# Designing a minibinder for a CRISPR-associated protein

The target is a CRISPR-associated protein from Desulfobacteraceae, and the sequence used here may be just one domain of it.

Target sequence: MKKLYLMFNHTLQPEQKAWADDHFGPCRVIEMPDHLKASWGQIPSDCETLFSRLAPFRDWLDQYGKANDLVLIQGDFGATYLMVAHAVEKGLVPVYATTERKALETRMPDGTVKMEHQFRFCRFRKYGE

Starting minibinder, 87 residues: NEQEREEMLEKLLSPENQKEYKQSGMVFQMQEAGISDKEIMKVLGISEKQLKKYIKFAKYLGDEDLDDPEKQEALNLFIKYKLEQQQ

In silico complex, binder last:
Amino acid sequence: MKKLYLMFNHTLQPEQKAWADDHFGPCRVIEMPDHLKASWGQIPSDCETLFSRLAPFRDWLDQYGKANDLVLIQGDFGATYLMVAHAVEKGLVPVYATTERKALETRMPDGTVKMEHQFRFCRFRKYGE
Amino acid sequence: NEQEREEMLEKLLSPENQKEYKQSGMVFQMQEAGISDKEIMKVLGISEKQLKKYIKFAKYLGDEDLDDPEKQEALNLFIKYKLEQQQ
Repeated sequence: MKKLYLMFNHTLQPEQKAWADDHFGPCRVIEMPDHLKASWGQIPSDCETLFSRLAPFRDWLDQYGKANDLVLIQGDFGATYLMVAHAVEKGLVPVYATTERKALETRMPDGTVKMEHQFRFCRFRKYGE
Repeated sequence: NEQEREEMLEKLLSPENQKEYKQSGMVFQMQEAGISDKEIMKVLGISEKQLKKYIKFAKYLGDEDLDDPEKQEALNLFIKYKLEQQQ
């Protein structure tokens, strides 16, 4: 059974899991240990040496990931790039969730119109495609 | 100013300007990541004139107005560009 590693700080929704099962084949979801989850959500904007700071995340994928396993990577732009590059190097399949933005108009009690945006899951896409 | 910013955002967020919003958002994300203008042009396949336009629009977006899809798309295009350089 193929594994889907989660490197993101949201909860994988049932719709997303169903989509992955239908299009990638049945997969087992593997979450990061809590300490890695916390670190992934707190990448410092002033980090001088981001590559070295990501070593624990590389080690985690290296220890458990097998060729053709999926990894959902979303977060800090630079951290995501470096982890996608690592995943590709190790033969993993890095993916991200695409969403569709919908503009909503809401008439407020004072007569003004408020524009809001909602994001609806569409599909997973492989990085690089 | 704040009024000018609000007017520009309303134009960018309208359905008929979704392409401009998407391109400006991708430029914003790449600039936030420290990617050079030259690389941004190569990644997005745009001219310097187009880049200057999108940089102007990007200054009105701010972090709270930018959504995750533009970040993810910009990142995917950047990754594709880097992988192609490695052949």

The site on the target includes a hydrophobic helical patch made of Phe77, Thr80, Tyr81 and Val84. Strands contribute Tyr96, Arg101, His117, Phe119 and Arg125, while loops supply Gln74 to Asp76 and Tyr127 to Glu129. The binder meets this surface mainly through its fifth helix, with further contacts from its first two helices and its loops.

All structures and binding outcomes described here are computational estimates, and none has been measured. Each mutant is built from and compared with the baseline, meaning the best design so far.

## The Phe77 patch and the edges of the site

Binder Ile35, in a loop, rests against target Phe77, and binder Phe78, in helix 5, touches both Phe77 and Tyr81. What happens when I35L and F78L are made together?

Prediction: The mutant ranks worse, and the starting design remains the baseline. Leu35 has no stable target contact, and Leu78 keeps Phe77 but loses Tyr81. Binder Ala33 also leaves Phe77, and binder Lys71 loses its hydrogen bond to the backbone of target Gly75. Both mutations preserve hydrophobicity, so shape probably matters here, though their effects cannot be separated.

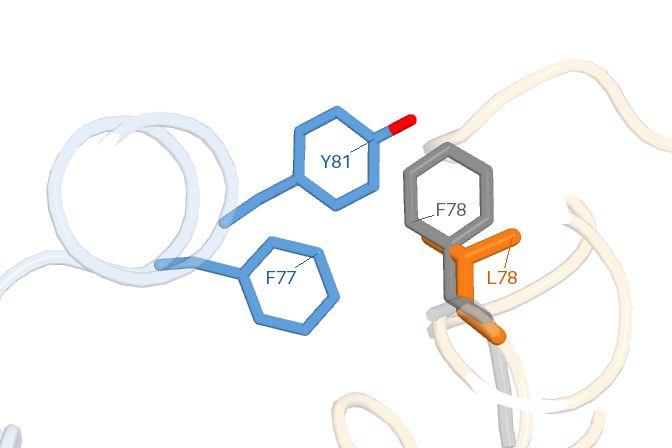
F78L is shown with the old side chain in gray, the new one in orange, and target Phe77 and Tyr81 in blue. Only one of the repeated predictions is pictured each time, with dashes for its possible hydrogen bonds; the text follows the consensus of the predictions, so the two can differ.

Binder Glu70, in helix 5, only grazes target Arg101. How does removing its charge with E70Q affect the design?

Prediction: It ranks about the same, and the mutation is not kept. Gln70 makes no lasting target contact, while the backbone of binder Leu13 gains a hydrogen bond to Arg101. Giving up a marginal contact appears to cost little.

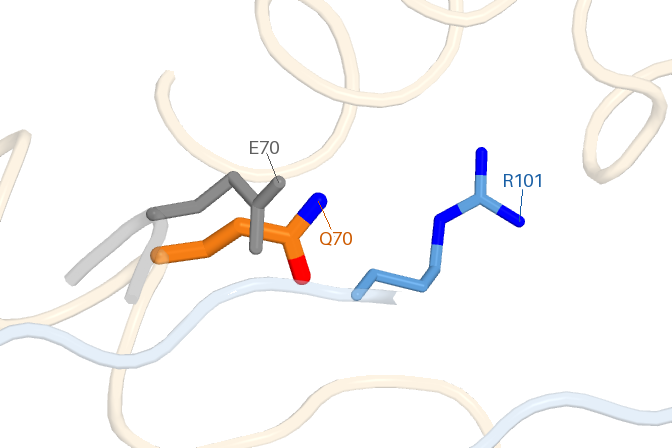
E70Q is shown with target Arg101.

Binder Leu75, in helix 5, nestles among target Phe77, Thr80, Tyr81 and Tyr127. What does an aromatic ring do here, in L75F?

Prediction: This mutant is predicted to bind far more weakly and is set aside. No reliable bound arrangement emerges, so its contacts are unknown. A likely explanation is that the hollow accommodates a branched leucine but has no room for a larger, rigid ring.

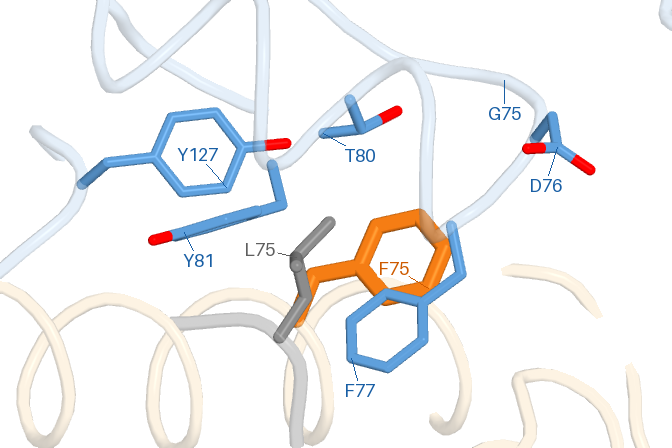
L75F is shown among target Gly75, Asp76, Phe77, Thr80, Tyr81 and Tyr127.

Binder Asp37, in helix 3, has no persistent contact with the target. What follows from reversing its charge with D37K?

Prediction: The mutant ranks better, and D37K joins the baseline. Lys37 has no persistent target contact either, so the contacts do not explain the gain. An effect on overall charge or on the binder's own fold is possible.

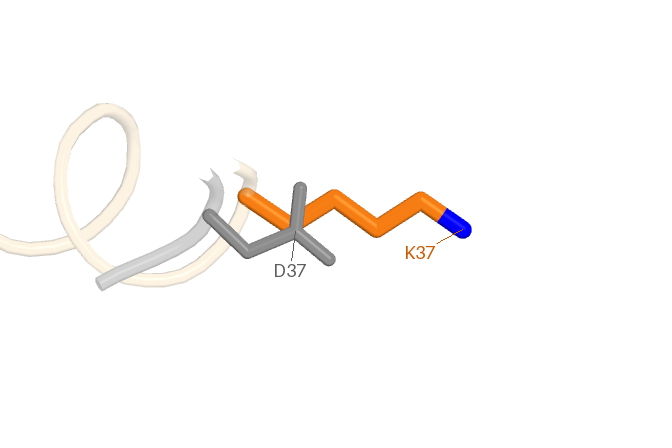
D37K is shown with no target residue near enough to be drawn.

Binder Gln29, in helix 2, brushes target Phe77, while binder Phe78 lies against Phe77 and Tyr81. How does Q29E with F78P fare?

Prediction: The pair ranks far worse and is discarded. The binder cannot be placed on the target with confidence. Proline removes the aromatic ring and lacks the backbone hydrogen-bond donor that a helix relies on, so it may distort helix 5. A new charge beside hydrophobic Phe77 could also contribute.

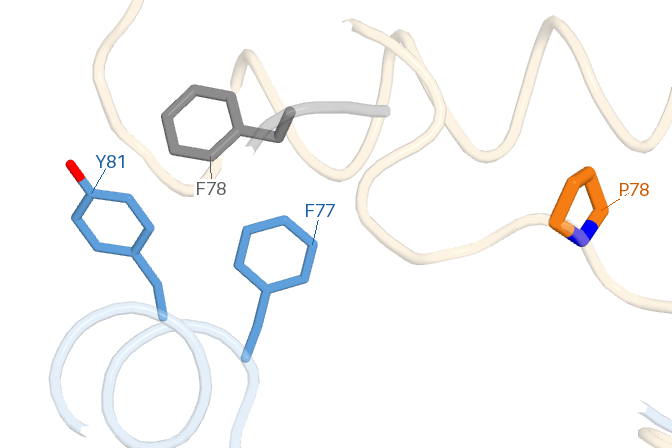
F78P is shown with target Phe77 and Tyr81, with the mutant laid onto the earlier design's pose.

Binder Ile35 reaches from its loop to target Phe77. What is the effect of I35V, which shortens the side chain by one carbon?

Prediction: Binding is predicted to be weaker, so Ile35 stays. Val35 has no steady hold on the target. Elsewhere, binder Asp67 loses target Phe119, although binder Leu75 picks up target Tyr127. Neither valine nor the earlier leucine maintains the Phe77 contact, suggesting that it takes both the length and the branching of isoleucine.

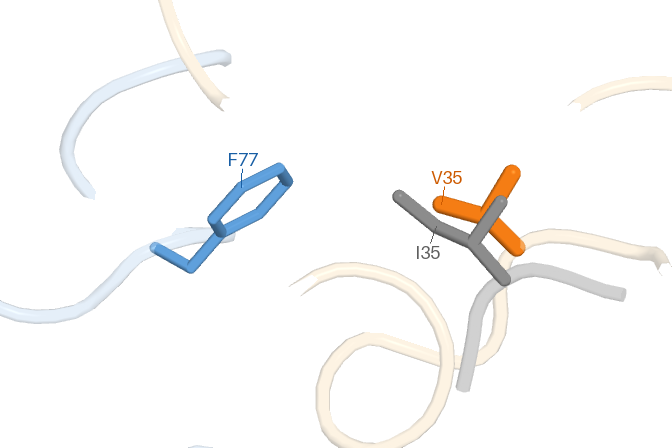
I35V is shown with target Phe77.

## Around target Arg125 and Arg101

Binder Glu73, in helix 5, lies against target Tyr96, hydrogen-bonds to it and forms a salt bridge with target Arg125. What does E73I do?

Prediction: The mutant ranks worse, and the baseline is unchanged. Ile73 retains none of these contacts. A hydrocarbon side chain can neither accept a hydrogen bond nor pair with arginine, which probably accounts for the decline.

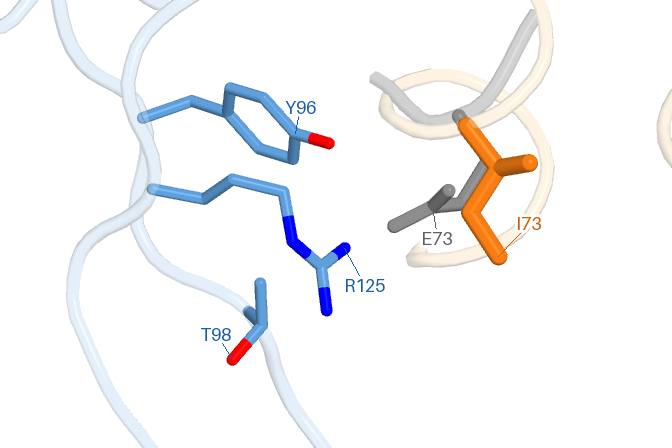
E73I is shown with target Tyr96, Thr98 and Arg125.

Binder Gln18, in helix 2, makes only glancing contact with target Arg101. What comes of giving it a negative charge with Q18E?

Prediction: The ranking is essentially unchanged, and this mutant is not adopted. Glu18 forms no stable contact with the target. Placing an acid near an arginine is apparently not enough to secure a salt bridge.

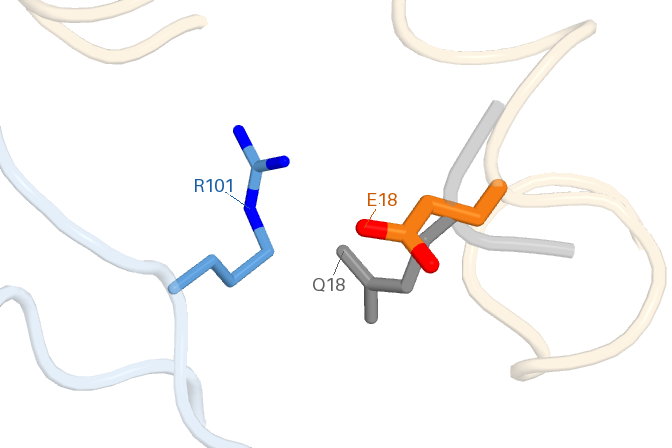
Q18E is shown with target Arg101.

In the current baseline, binder Glu70 forms a salt bridge with target Arg101, which binder Gln18 merely skims. What happens when Q18E is combined with E70L?

Prediction: This mutant is predicted to bind more tightly, and both mutations join D37K in the baseline. Glu18 now makes the salt bridge with Arg101, Leu70 has no lasting target contact, and binder Pro69 gains a contact with target Thr99. Since Q18E alone changes little, removing the competing Glu70 may free Arg101 to pair with Glu18. E70L is not tested alone, however, and leucine could also help by favoring the helix.

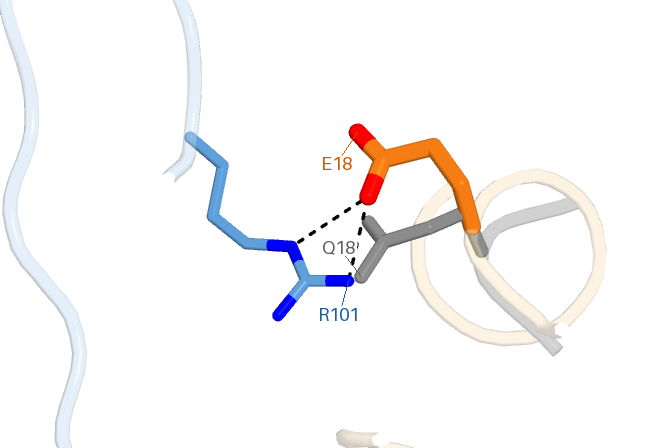
The Q18E mutation of this pair is shown with target Arg101.

In helix 2, binder Glu18 now pairs with target Arg101, and binder Ala33 sits against target Phe77. How does the design respond to E18Q with A33L?

Prediction: It ranks far worse, and neither mutation is kept. No dependable model of the complex results. Glutamine gives up the charge needed for the salt bridge, and leucine may crowd Phe77 where alanine fits. Either or both could be responsible.

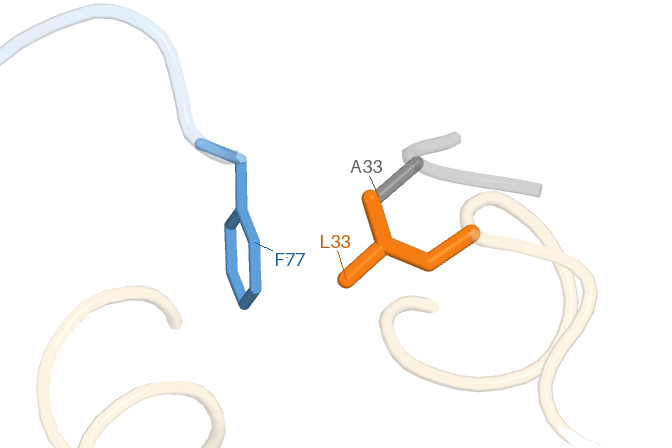
A33L is shown with target Phe77.

## Helix 5 and the binder's loops

Binder Gln72, in helix 5, fits against target Gln74 and Tyr96 and hydrogen-bonds to target Tyr127. What is the result of Q72A?

Prediction: The mutant is expected to bind far more weakly, so Gln72 remains. Ala72 touches only Tyr96. Binder Asp67 and Asp68 gain hydrogen bonds to target Thr99 and His10, respectively, and binder Pro69 trades target Phe119 for Thr98. Binder Met30 and Lys82 lose their contacts with target Phe77 and Tyr81. These scattered shifts suggest that a side chain larger than alanine helps seat the helix.

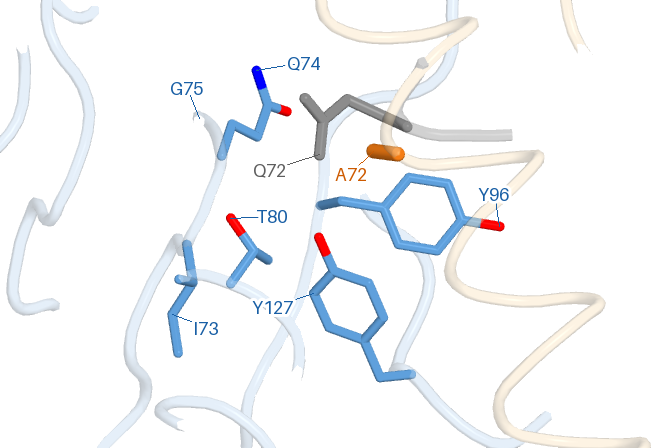
Q72A is shown with target residues including Gln74, Tyr96 and Tyr127.

Binder Ser14 lies in the loop between the first two helices, just within reach of target Arg101. What happens when S14A removes its hydroxyl group?

Prediction: The design ranks far worse, and Ser14 is retained. Ala14 has no stable target contact. Binder Glu18 and Tyr21 both lose Arg101, and binder Met30 loses target Phe77, although binder Leu75 gains target Tyr127. Serine often stabilizes the start of a helix, so its hydroxyl may help position helix 2 toward the target.

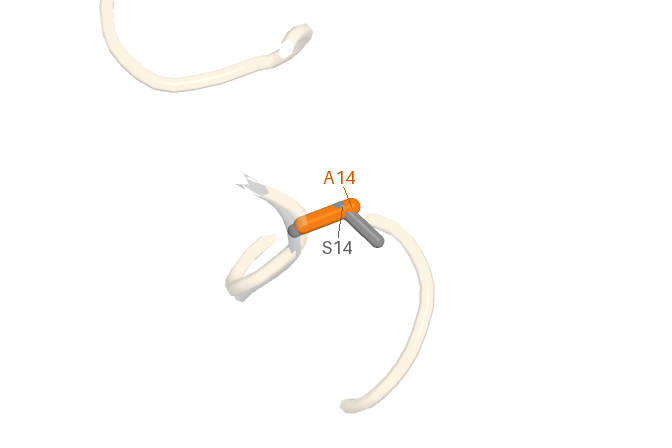
S14A is shown with the old binder laid onto the new pose and no target residue close enough to be drawn.

Binder Asp65, in the loop before helix 5, makes no sustained contact with the target. How does D65G compare with the baseline?

Prediction: The mutant ranks better, and D65G is carried forward. Gly65 also lacks a sustained target contact, leaving the result unexplained by the interface. Glycine permits backbone angles that other residues disfavor, so it might relieve strain in the loop.

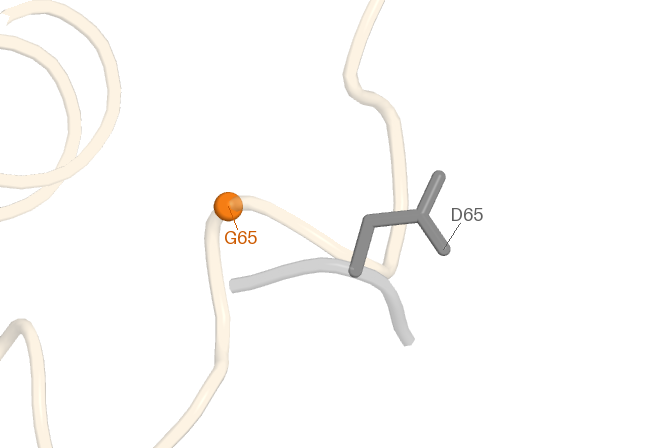
D65G is shown with the old binder superposed on the new pose and no target residue within drawing range.

In helix 5, binder Lys71 touches target Phe77 and hydrogen-bonds to the Gly75 backbone, while binder Glu73 engages target Tyr96 and Arg125. What do K71H and E73V do together?

Prediction: The mutant is predicted to bind far more weakly and is dropped. His71 preserves the lysine's contacts, but Val73 loses those of the glutamate, and binder Met30 parts from Phe77. As with E73I, the missing polar interactions are a plausible cause, though histidine may add to this larger decline.

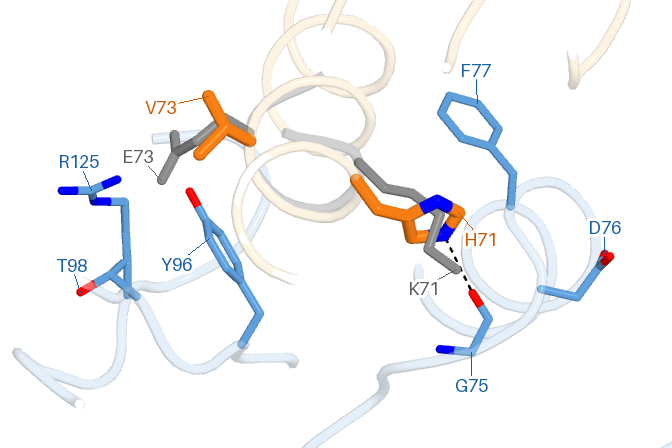
K71H and E73V are shown with target residues including Gly75, Phe77, Tyr96 and Arg125.

Binder Ala74, in helix 5, has only a faint contact with target Phe77. What does enlarging it with A74F bring?

Prediction: The mutant ranks far worse, and the baseline stands. Phe74 does press against Phe77, but binder Met30, Ala33 and Ile35 all lose contact with that ring. The new bulk seems to displace a cluster that is worth more than the contact it adds.

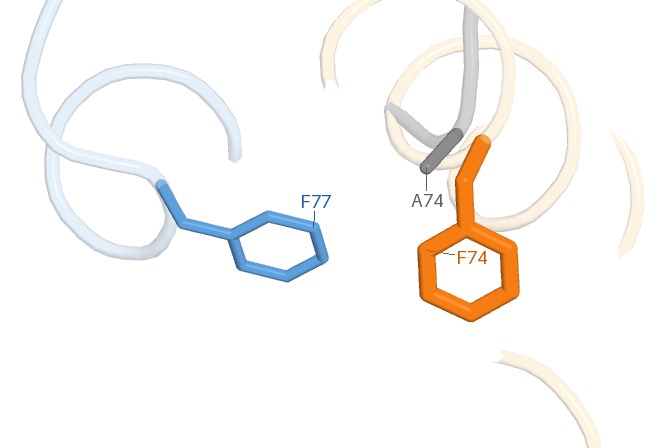
A74F is shown with target Phe77.

Binder Glu64, in a loop, scarcely reaches target His117, while binder Gln72 contacts target Gln74, Tyr96 and Tyr127. Where does E64Y with Q72T rank?

Prediction: It ranks about level with the baseline and is not adopted. Tyr64 rests on His117 and hydrogen-bonds to the backbone of target Met115. Thr72 loses the hydrogen bond to Tyr127 but, unlike alanine, keeps both Gln74 and Tyr96. A gain at one position may offset a loss at the other, or both effects may be small.

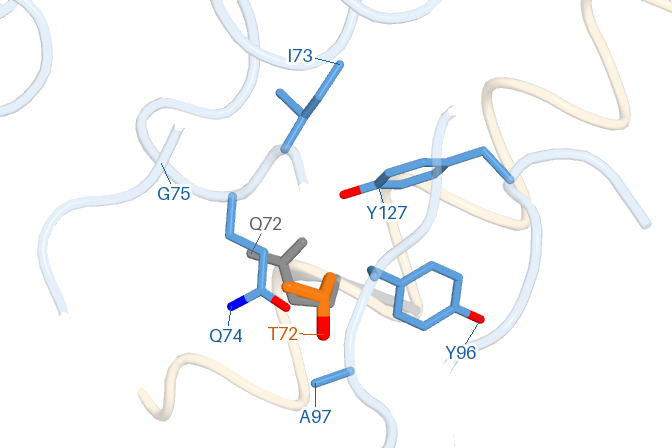
Q72T is shown with target residues including Gln74, Tyr96 and Tyr127.

## The whole interface

The best design overall carries Q18E, D37K, D65G and E70L. It ranks far better than the starting design, and its interface is predicted with confidence.

Final sequence: NEQEREEMLEKLLSPENEKEYKQSGMVFQMQEAGISKKEIMKVLGISEKQLKKYIKFAKYLGDEGLDDPLKQEALNLFIKYKLEQQQ

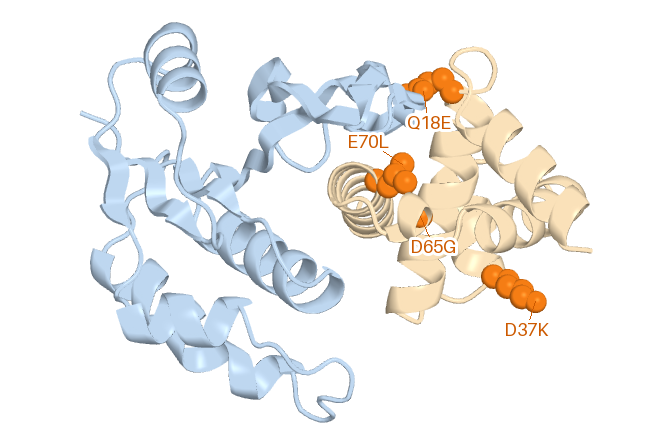
The final complex is shown with the target in pale blue, the binder in pale orange, and the side chains that differ from the start as orange spheres.

The predictions favor a binder whose fifth helix fits the target's hydrophobic patch closely, with leucine at 75 and probably an aromatic ring at 78. Around target Phe77, they favor isoleucine at 35 and a small residue at 74, leaving room for binder Met30 and Ala33. Binder Asn76 and Ile79 also contact the target extensively, though no mutation tests them.

At the polar part of the site, the preferred binder residues are Glu73, facing target Tyr96 and Arg125, and Gln72, reaching target Tyr127, although Thr72 is tolerated alongside Tyr64. Target Arg101 is best served by binder Glu18 combined with Leu70, with Ser14 preserved nearby. Away from direct contact, binder Lys37 and Gly65 are favored for reasons that remain uncertain.

The predictions argue against bulky rings at binder positions 74 and 75, hydrophobic replacements at 73, valine at 35, alanine at 14 or 72, and probably proline in the middle of helix 5.